# A helical minibinder against the loops of an Arm DNA-binding domain

Our starting design was an 85-residue helical minibinder, set against an Arm DNA-binding domain-containing protein from Bacteroidota. Every structure and outcome here reflects how a prediction model saw the interface, and none was measured at the bench.

Target sequence: MKTQNCTFGVIFYLKKQKTTAQGTAPIYARVTVNGKRTEISVKRSVAVLGWDAKKGLAKGSREETAELNRFLARFKAKIIDAYQELVLSGNTVDGAVIRERVTGSAQSGRTLGSLELQLKSGDFLCC

Starting binder: NPSRYSLRPIRIYYNIIRNAFLNGQISREEFRDYIEEYFEEYREYLREEQQEQQDEQEQQEIEEALRALRALHRENLEILAAAAQ

The binder's first helix lay along the target's loops. Binder Pro9 rested on target Gln17, Ile12 on Thr19, Tyr13 on Lys16 and Val48, Ile16 on Gly23, and Ala20 on Leu49. From the second helix, binder Glu37 and Glu41 formed salt bridges with target Lys16, while Tyr38 leaned on that lysine and Tyr42 on Gln17. Farther along, binder Glu44 paired with target Arg37, and binder Glu48 sat near the like charge of target Glu39.

At each step, a script chose edits and applied them to the baseline, the best design up to that point.

## Around target Lys16, Gln17 and Thr19

We began with P9Y, Q25M and E37K. Binder Pro9 had rested on target Gln17, Gln25 had grazed Leu49, and Glu37 had paired with Lys16. Predicted binding was far weaker, and the variant could not be placed reliably. Swapping an acid for a lysine beside a target lysine plausibly turned attraction into repulsion, although the bulky new tyrosine may also have interfered.

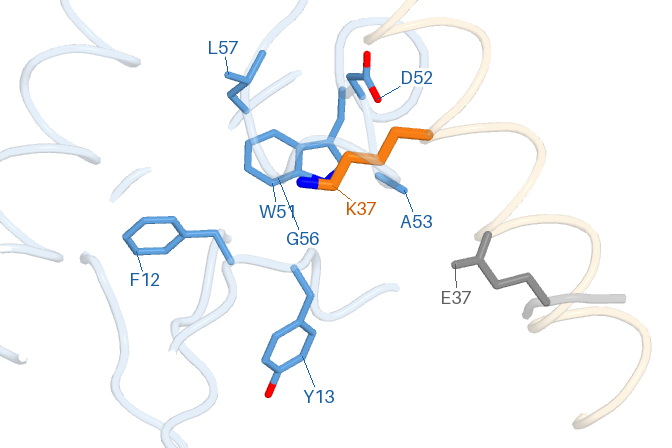
E37K, with the variant laid onto the earlier pose near target Trp51, Asp52 and Ala53, showing the old side chain in gray, the new one in orange and target residues in blue. Throughout, dashed lines are the polar contacts of just the one model drawn; the description keeps to bonds found in a majority of the models.

The second step combined I12H with L72F. Binder Ile12 had touched target Thr19, whereas Leu72, in the third helix, had no lasting contact with the target. The pair underperformed in silico and was dropped. With no dependable model of the complex, we could not separate a change at the interface from a disturbance of the binder's own packing.

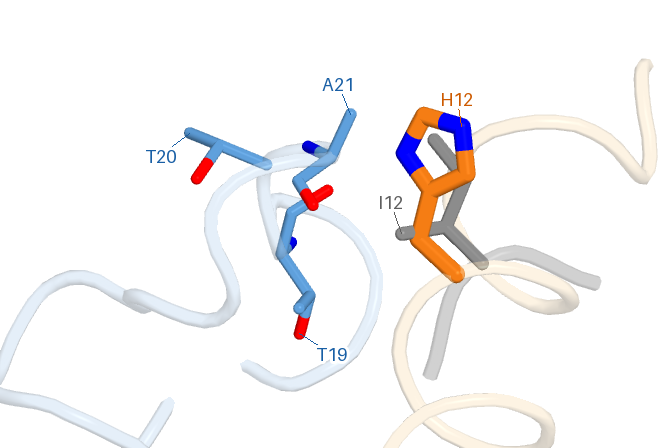
I12H beside target Thr19, Thr20 and Ala21.

Next came I12E, I26S and E37S. On the target, binder Ile12 had met Thr19, Ile26 had brushed Leu49, and Glu37 had bridged to Lys16. This variant was inferior by the score, so the starting design remained the baseline. Its placement was uncertain. Losing a salt bridge while making hydrophobic side chains polar could explain the decline, but no single edit could be blamed.

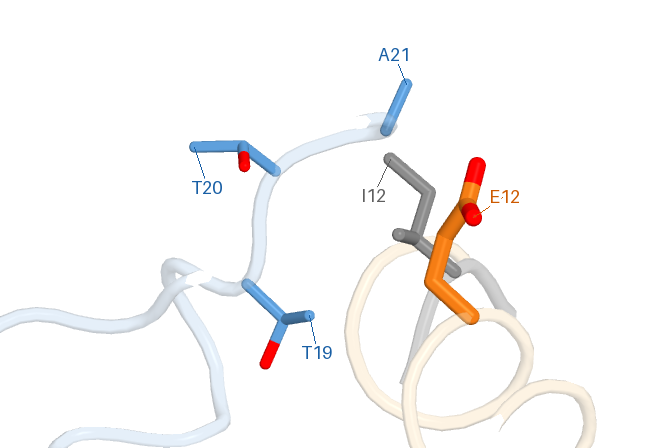
I12E with target Thr19, Thr20 and Ala21.

Step four brought Y42F and D55S. Binder Tyr42 had lain against target Gln17, while Asp55 sat in a loop with no regular partner on the target. The variant outperformed the baseline in silico, and both edits were carried forward. Phe42 only skimmed Gln17, binder Glu41 stopped packing against Lys16, and binder Glu48 no longer sat near target Glu39. Relief of that repulsion may have helped, though neither edit was tested alone.

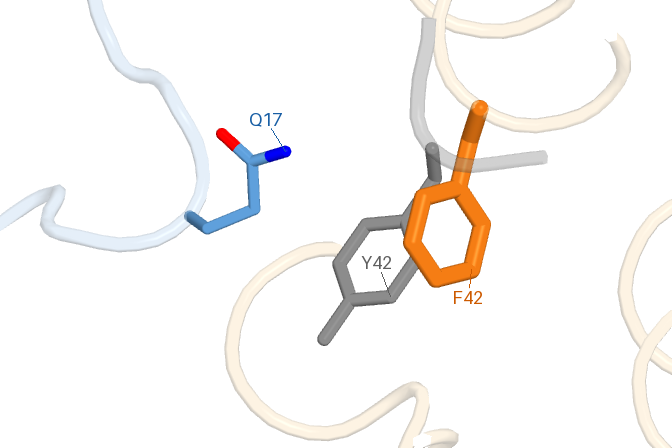
Y42F next to target Gln17.

On this new baseline, I12V and E44D each shortened a side chain. Binder Ile12 had contacted target Thr19, and Glu44 had formed a salt bridge with Arg37. Predicted binding was about the same, and the edits were not kept. Val12 still reached Thr19, Asp44 lost its partner, and binder Glu37 settled against target Ala53. The bridge to Arg37 therefore seemed dispensable, unless the other changes offset its loss.

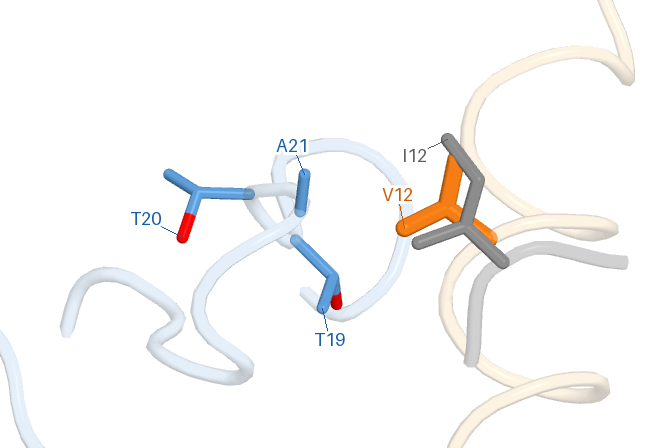
I12V alongside target Thr19, Thr20 and Ala21.

The sixth step made R4E, P9A and Y38M. Binder Arg4 had no persistent target contact, Pro9 had touched target Gln17, and Tyr38 had flanked Lys16. By the score, the variant was roughly level with the baseline, which stayed in place. Ala9 met target Gln17, Lys18 and Thr19, and Met38 kept the contact with Lys16. Binder Ile10 also reached Lys16 and Gln17, and binder Ile16 reached Val48. A wider spread of contacts evidently did not guarantee a better prediction.

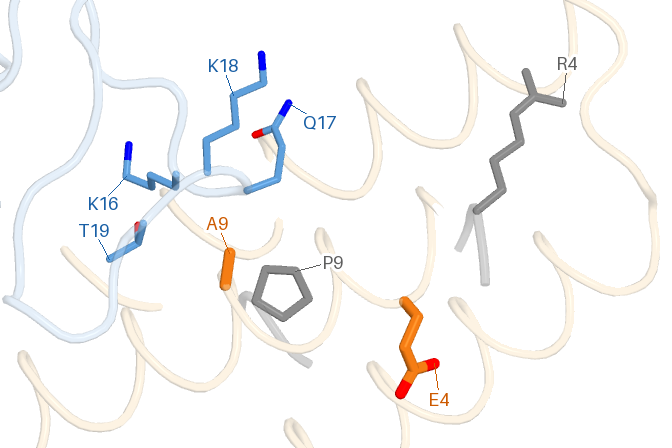
P9A and R4E, with target Lys16, Gln17, Lys18 and Thr19.

## The patch at target Val48 and Leu49

Step seven introduced I17D, E30F and Y38L. Binder Ile17 had lightly touched target Leu49, Glu30 had paired with Lys59, and Tyr38 had lain along Lys16. The variant underperformed by a wide margin in silico, with no trustworthy arrangement of the complex. A charge beside a hydrophobic patch and a lost salt bridge were both plausible costs. Methionine had been tolerated at position 38, so losing the aromatic ring seemed an insufficient explanation.

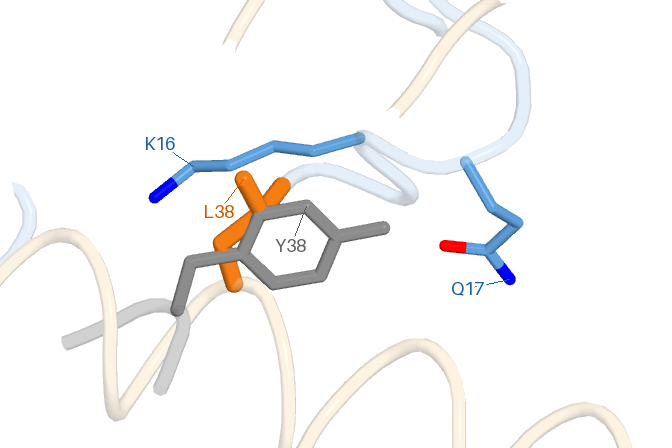
Y38L near target Lys16 and Gln17.

Then came Y13Q with I26L. Binder Tyr13 had spanned target Lys16 and Val48, while Ile26 had only grazed Leu49. Predicted binding became much weaker, and the binder's position was left unresolved. The tyrosine was the likelier cause, since glutamine lacks a broad ring to lay across neighbouring loops, but the milder leucine edit could not be excluded.

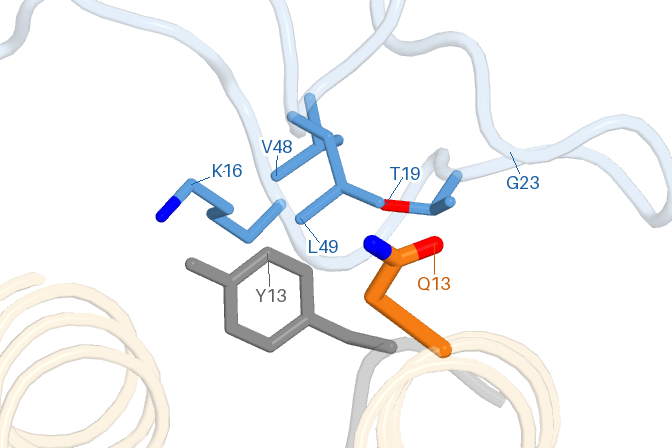
Y13Q among target Lys16, Thr19, Gly23, Val48 and Leu49.

The ninth step was a single edit, A20P, at the binder alanine that rested on target Leu49. It proved inferior by the score. Pro20 still touched Leu49, so the contacts did not explain the decline. Proline lacks the backbone amide hydrogen that a helix uses for hydrogen bonding, and it probably strained this part of the first helix.

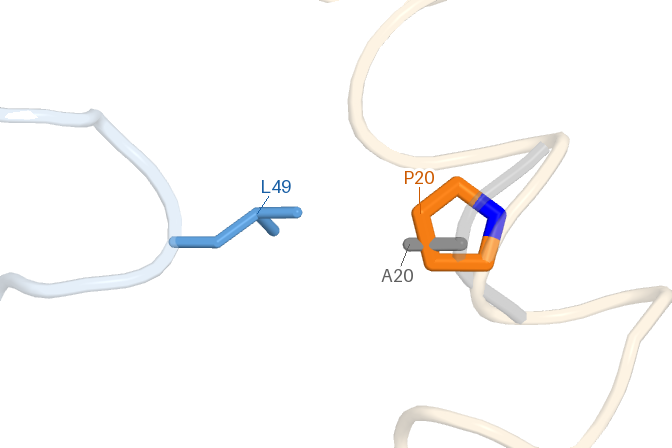
A20P facing target Leu49.

The same position changed again in A20V, now with I26T. Binder Ala20 had sat against target Leu49, with Ile26 at the fringe of that contact. This pair was far inferior by the score, leaving us with the baseline from step four. No reliable complex emerged. Valine branches close to the backbone and suits helices less well than alanine, so both results at position 20 fitted a preference for a small, helix-friendly residue, although I26T may have contributed.

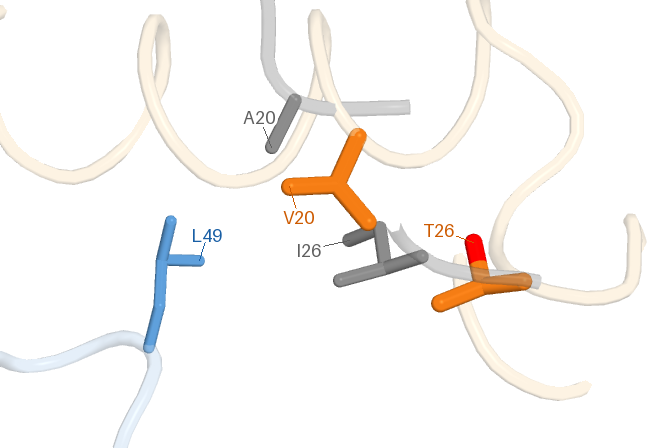
A20V and I26T around target Leu49.

## The target loop from Gln17 to Gly23

Step eleven changed the first helix with P9G, I12H and I16T. Binder Pro9 had contacted target Gln17, Ile12 had met Thr19, and Ile16 had covered Gly23 and Leu49. Predicted binding was stronger, and this became the baseline. His12 extended across target Thr19, Thr20 and Ala21, while Thr16 kept its predecessor's partners. Gly9 made only glancing contacts, and binder Ile10 came to rest on Gln17.

Perhaps the smaller residues let the helix settle so that a flat ring could lie along the loop. Remember that I12H had also appeared in the second step, in a variant that underperformed in silico, so the accompanying edits or the changed baseline apparently mattered.

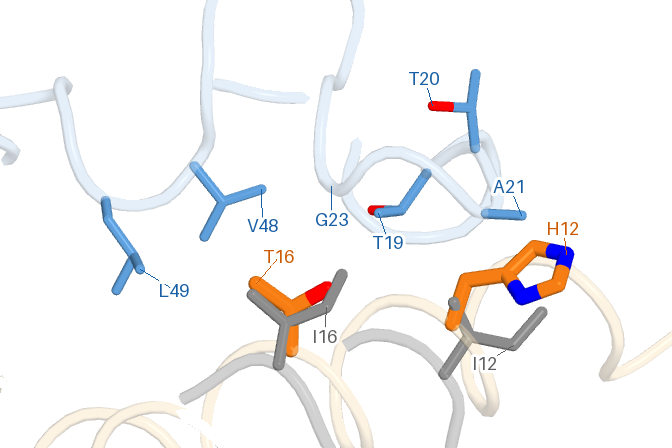
I16T and I12H, with target Thr19, Thr20, Ala21, Gly23, Val48 and Leu49.

H12W and F42H followed. Binder His12 had covered target Thr19 through Ala21, and Phe42 by now lay against Gln17. The result was superior by the score, and both edits were retained. Each new ring kept the same partners. Tryptophan may have covered the loop more fully, and histidine may have offered a more polar neighbour to the glutamine's amide, but their contributions could not be separated.

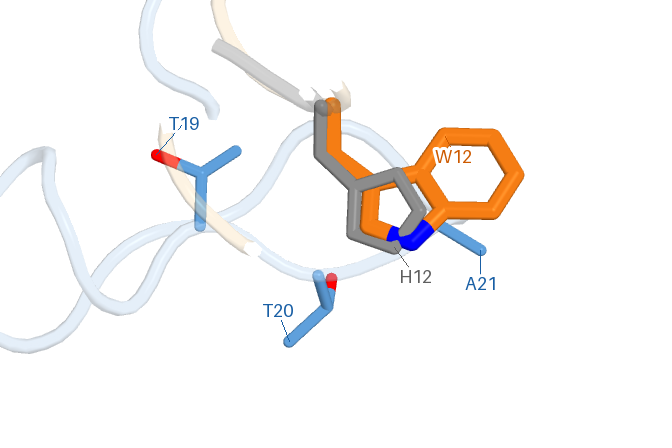
H12W against target Thr19, Thr20 and Ala21.

## The binder's first and second helices

Step thirteen made only R47L, at a second-helix arginine that had no stable contact with the target. It outperformed the baseline in silico and replaced it. Leu47 did not engage the target either. Elsewhere, binder Ile10 gained contact with target Lys16, and binder Tyr34 lost contact with Leu49. The effect was presumably indirect, perhaps through helix packing or overall charge, and the contacts did not settle which.

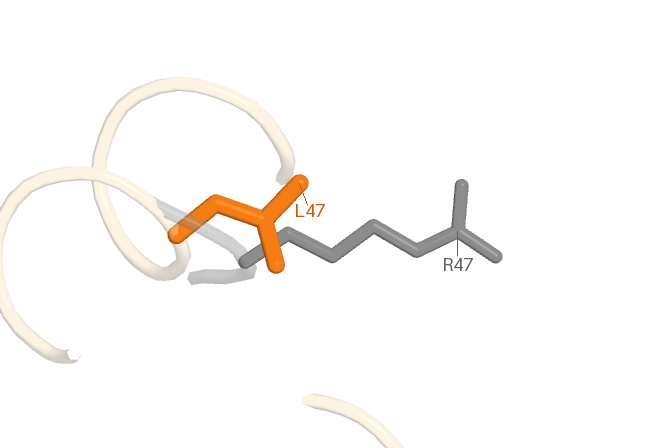
R47L on the binder, with no target residue near enough to be drawn.

The next pair was Y13F and I17T. Binder Tyr13 had nestled among target Lys16, Thr19 and Val48, and Ile17 had brushed Val48 and Leu49. Predicted binding was far weaker, with no well-defined docking. The tyrosine's hydroxyl may have mattered as well as its ring, or position 17 may have needed a hydrophobic side chain. The earlier variants carrying Y13Q and I17D were consistent with either reading.

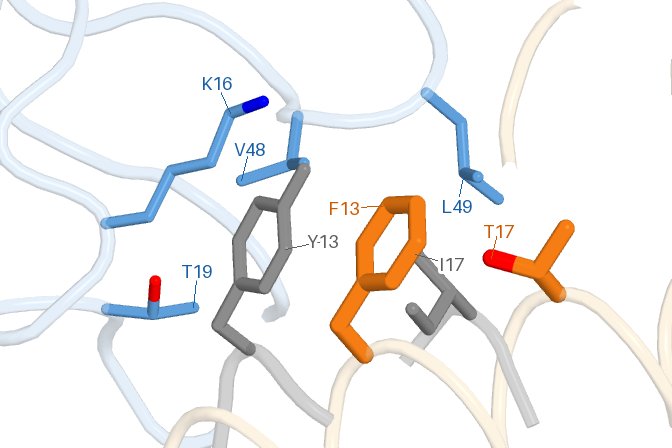
Y13F and I17T near target Lys16, Thr19, Val48 and Leu49.

Step fifteen combined S6G, I10M and H73Y. Binder Ile10 had pressed against target Lys16 and Gln17, while neither Ser6 nor His73 had held a target contact. The variant underperformed heavily in silico and was set aside. Met10 and Gly6 merely grazed Gln17, Tyr73 stayed unengaged, and binder Tyr34 returned to target Leu49. Looser packing at position 10 was the most visible explanation, though the other edits could have affected the fold.

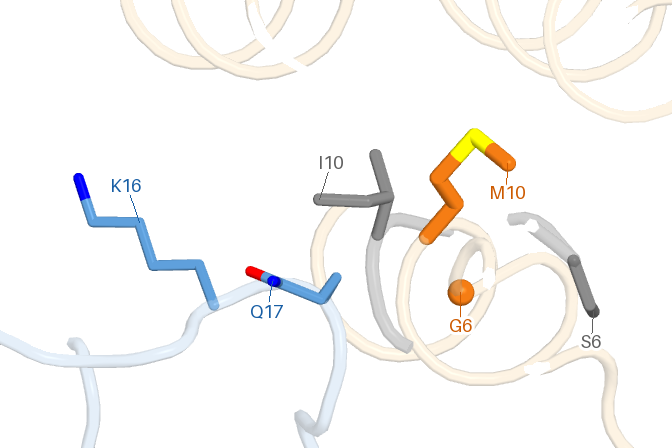
I10M and S6G beside target Lys16 and Gln17.

With E41P, the edit fell on a binder glutamate that formed a salt bridge with target Lys16. By the score, the variant was far inferior. Pro41 had no lasting target contact, and the first helix lost the contacts of Ile10 with target Lys16, Thr16 with Gly23, and Ala20 with Leu49. Binder Tyr34 and Tyr45 picked up Leu49 and Gln17, respectively. Besides removing the charge pair, proline probably distorted the second helix and shifted the whole binding face.

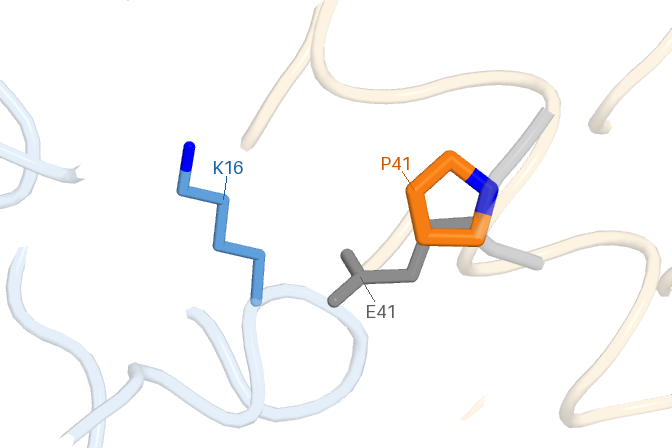
E41P next to target Lys16.

## The interface as a whole

The best design was the baseline from step thirteen, whose predicted binding was far stronger than that of the starting design. Relative to the start, it carried P9G, I12W, I16T, Y42H, R47L and D55S, and its interface was modelled with confidence.

Final binder: NPSRYSLRGIRWYYNTIRNAFLNGQISREEFRDYIEEYFEEHREYLLEEQQEQQSEQEQQEIEEALRALRALHRENLEILAAAAQ

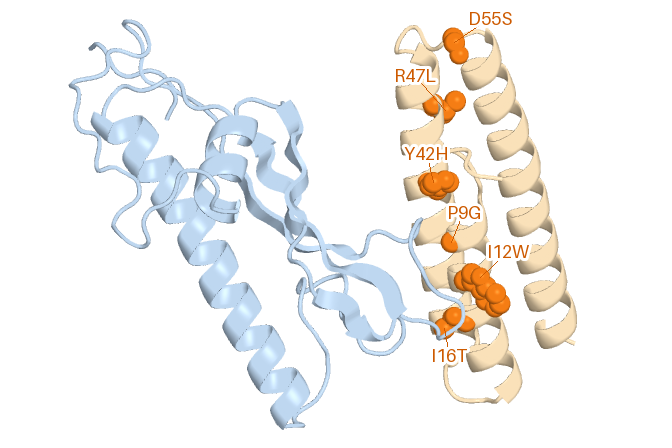
The whole final complex, with the target in pale blue, the binder in pale orange and side chains that differ from the start as orange spheres.

So what did this target want from a binder? The predictions favored surrounding target Lys16 with both packing and opposite charge, supplied by binder Ile10, Tyr13, Tyr38 and Glu41. They favored a broad ring at binder position 12 over target Thr19 through Ala21, in the company of Gly9 and Thr16, with Ile10 and the polar ring of His42 beside Gln17. Compact side chains suited the remaining surface, with binder Thr16 on target Gly23 and Leu49, and Ala20 on Leu49.

The clearest thing to avoid was proline at helical positions 20 and 41. More tentatively, because the edits came in groups, the predictions disfavored replacing binder Tyr13 or Ile10, making Ile17 or Ile26 polar, putting a branched residue at position 20, and placing a positive charge beside target Lys16.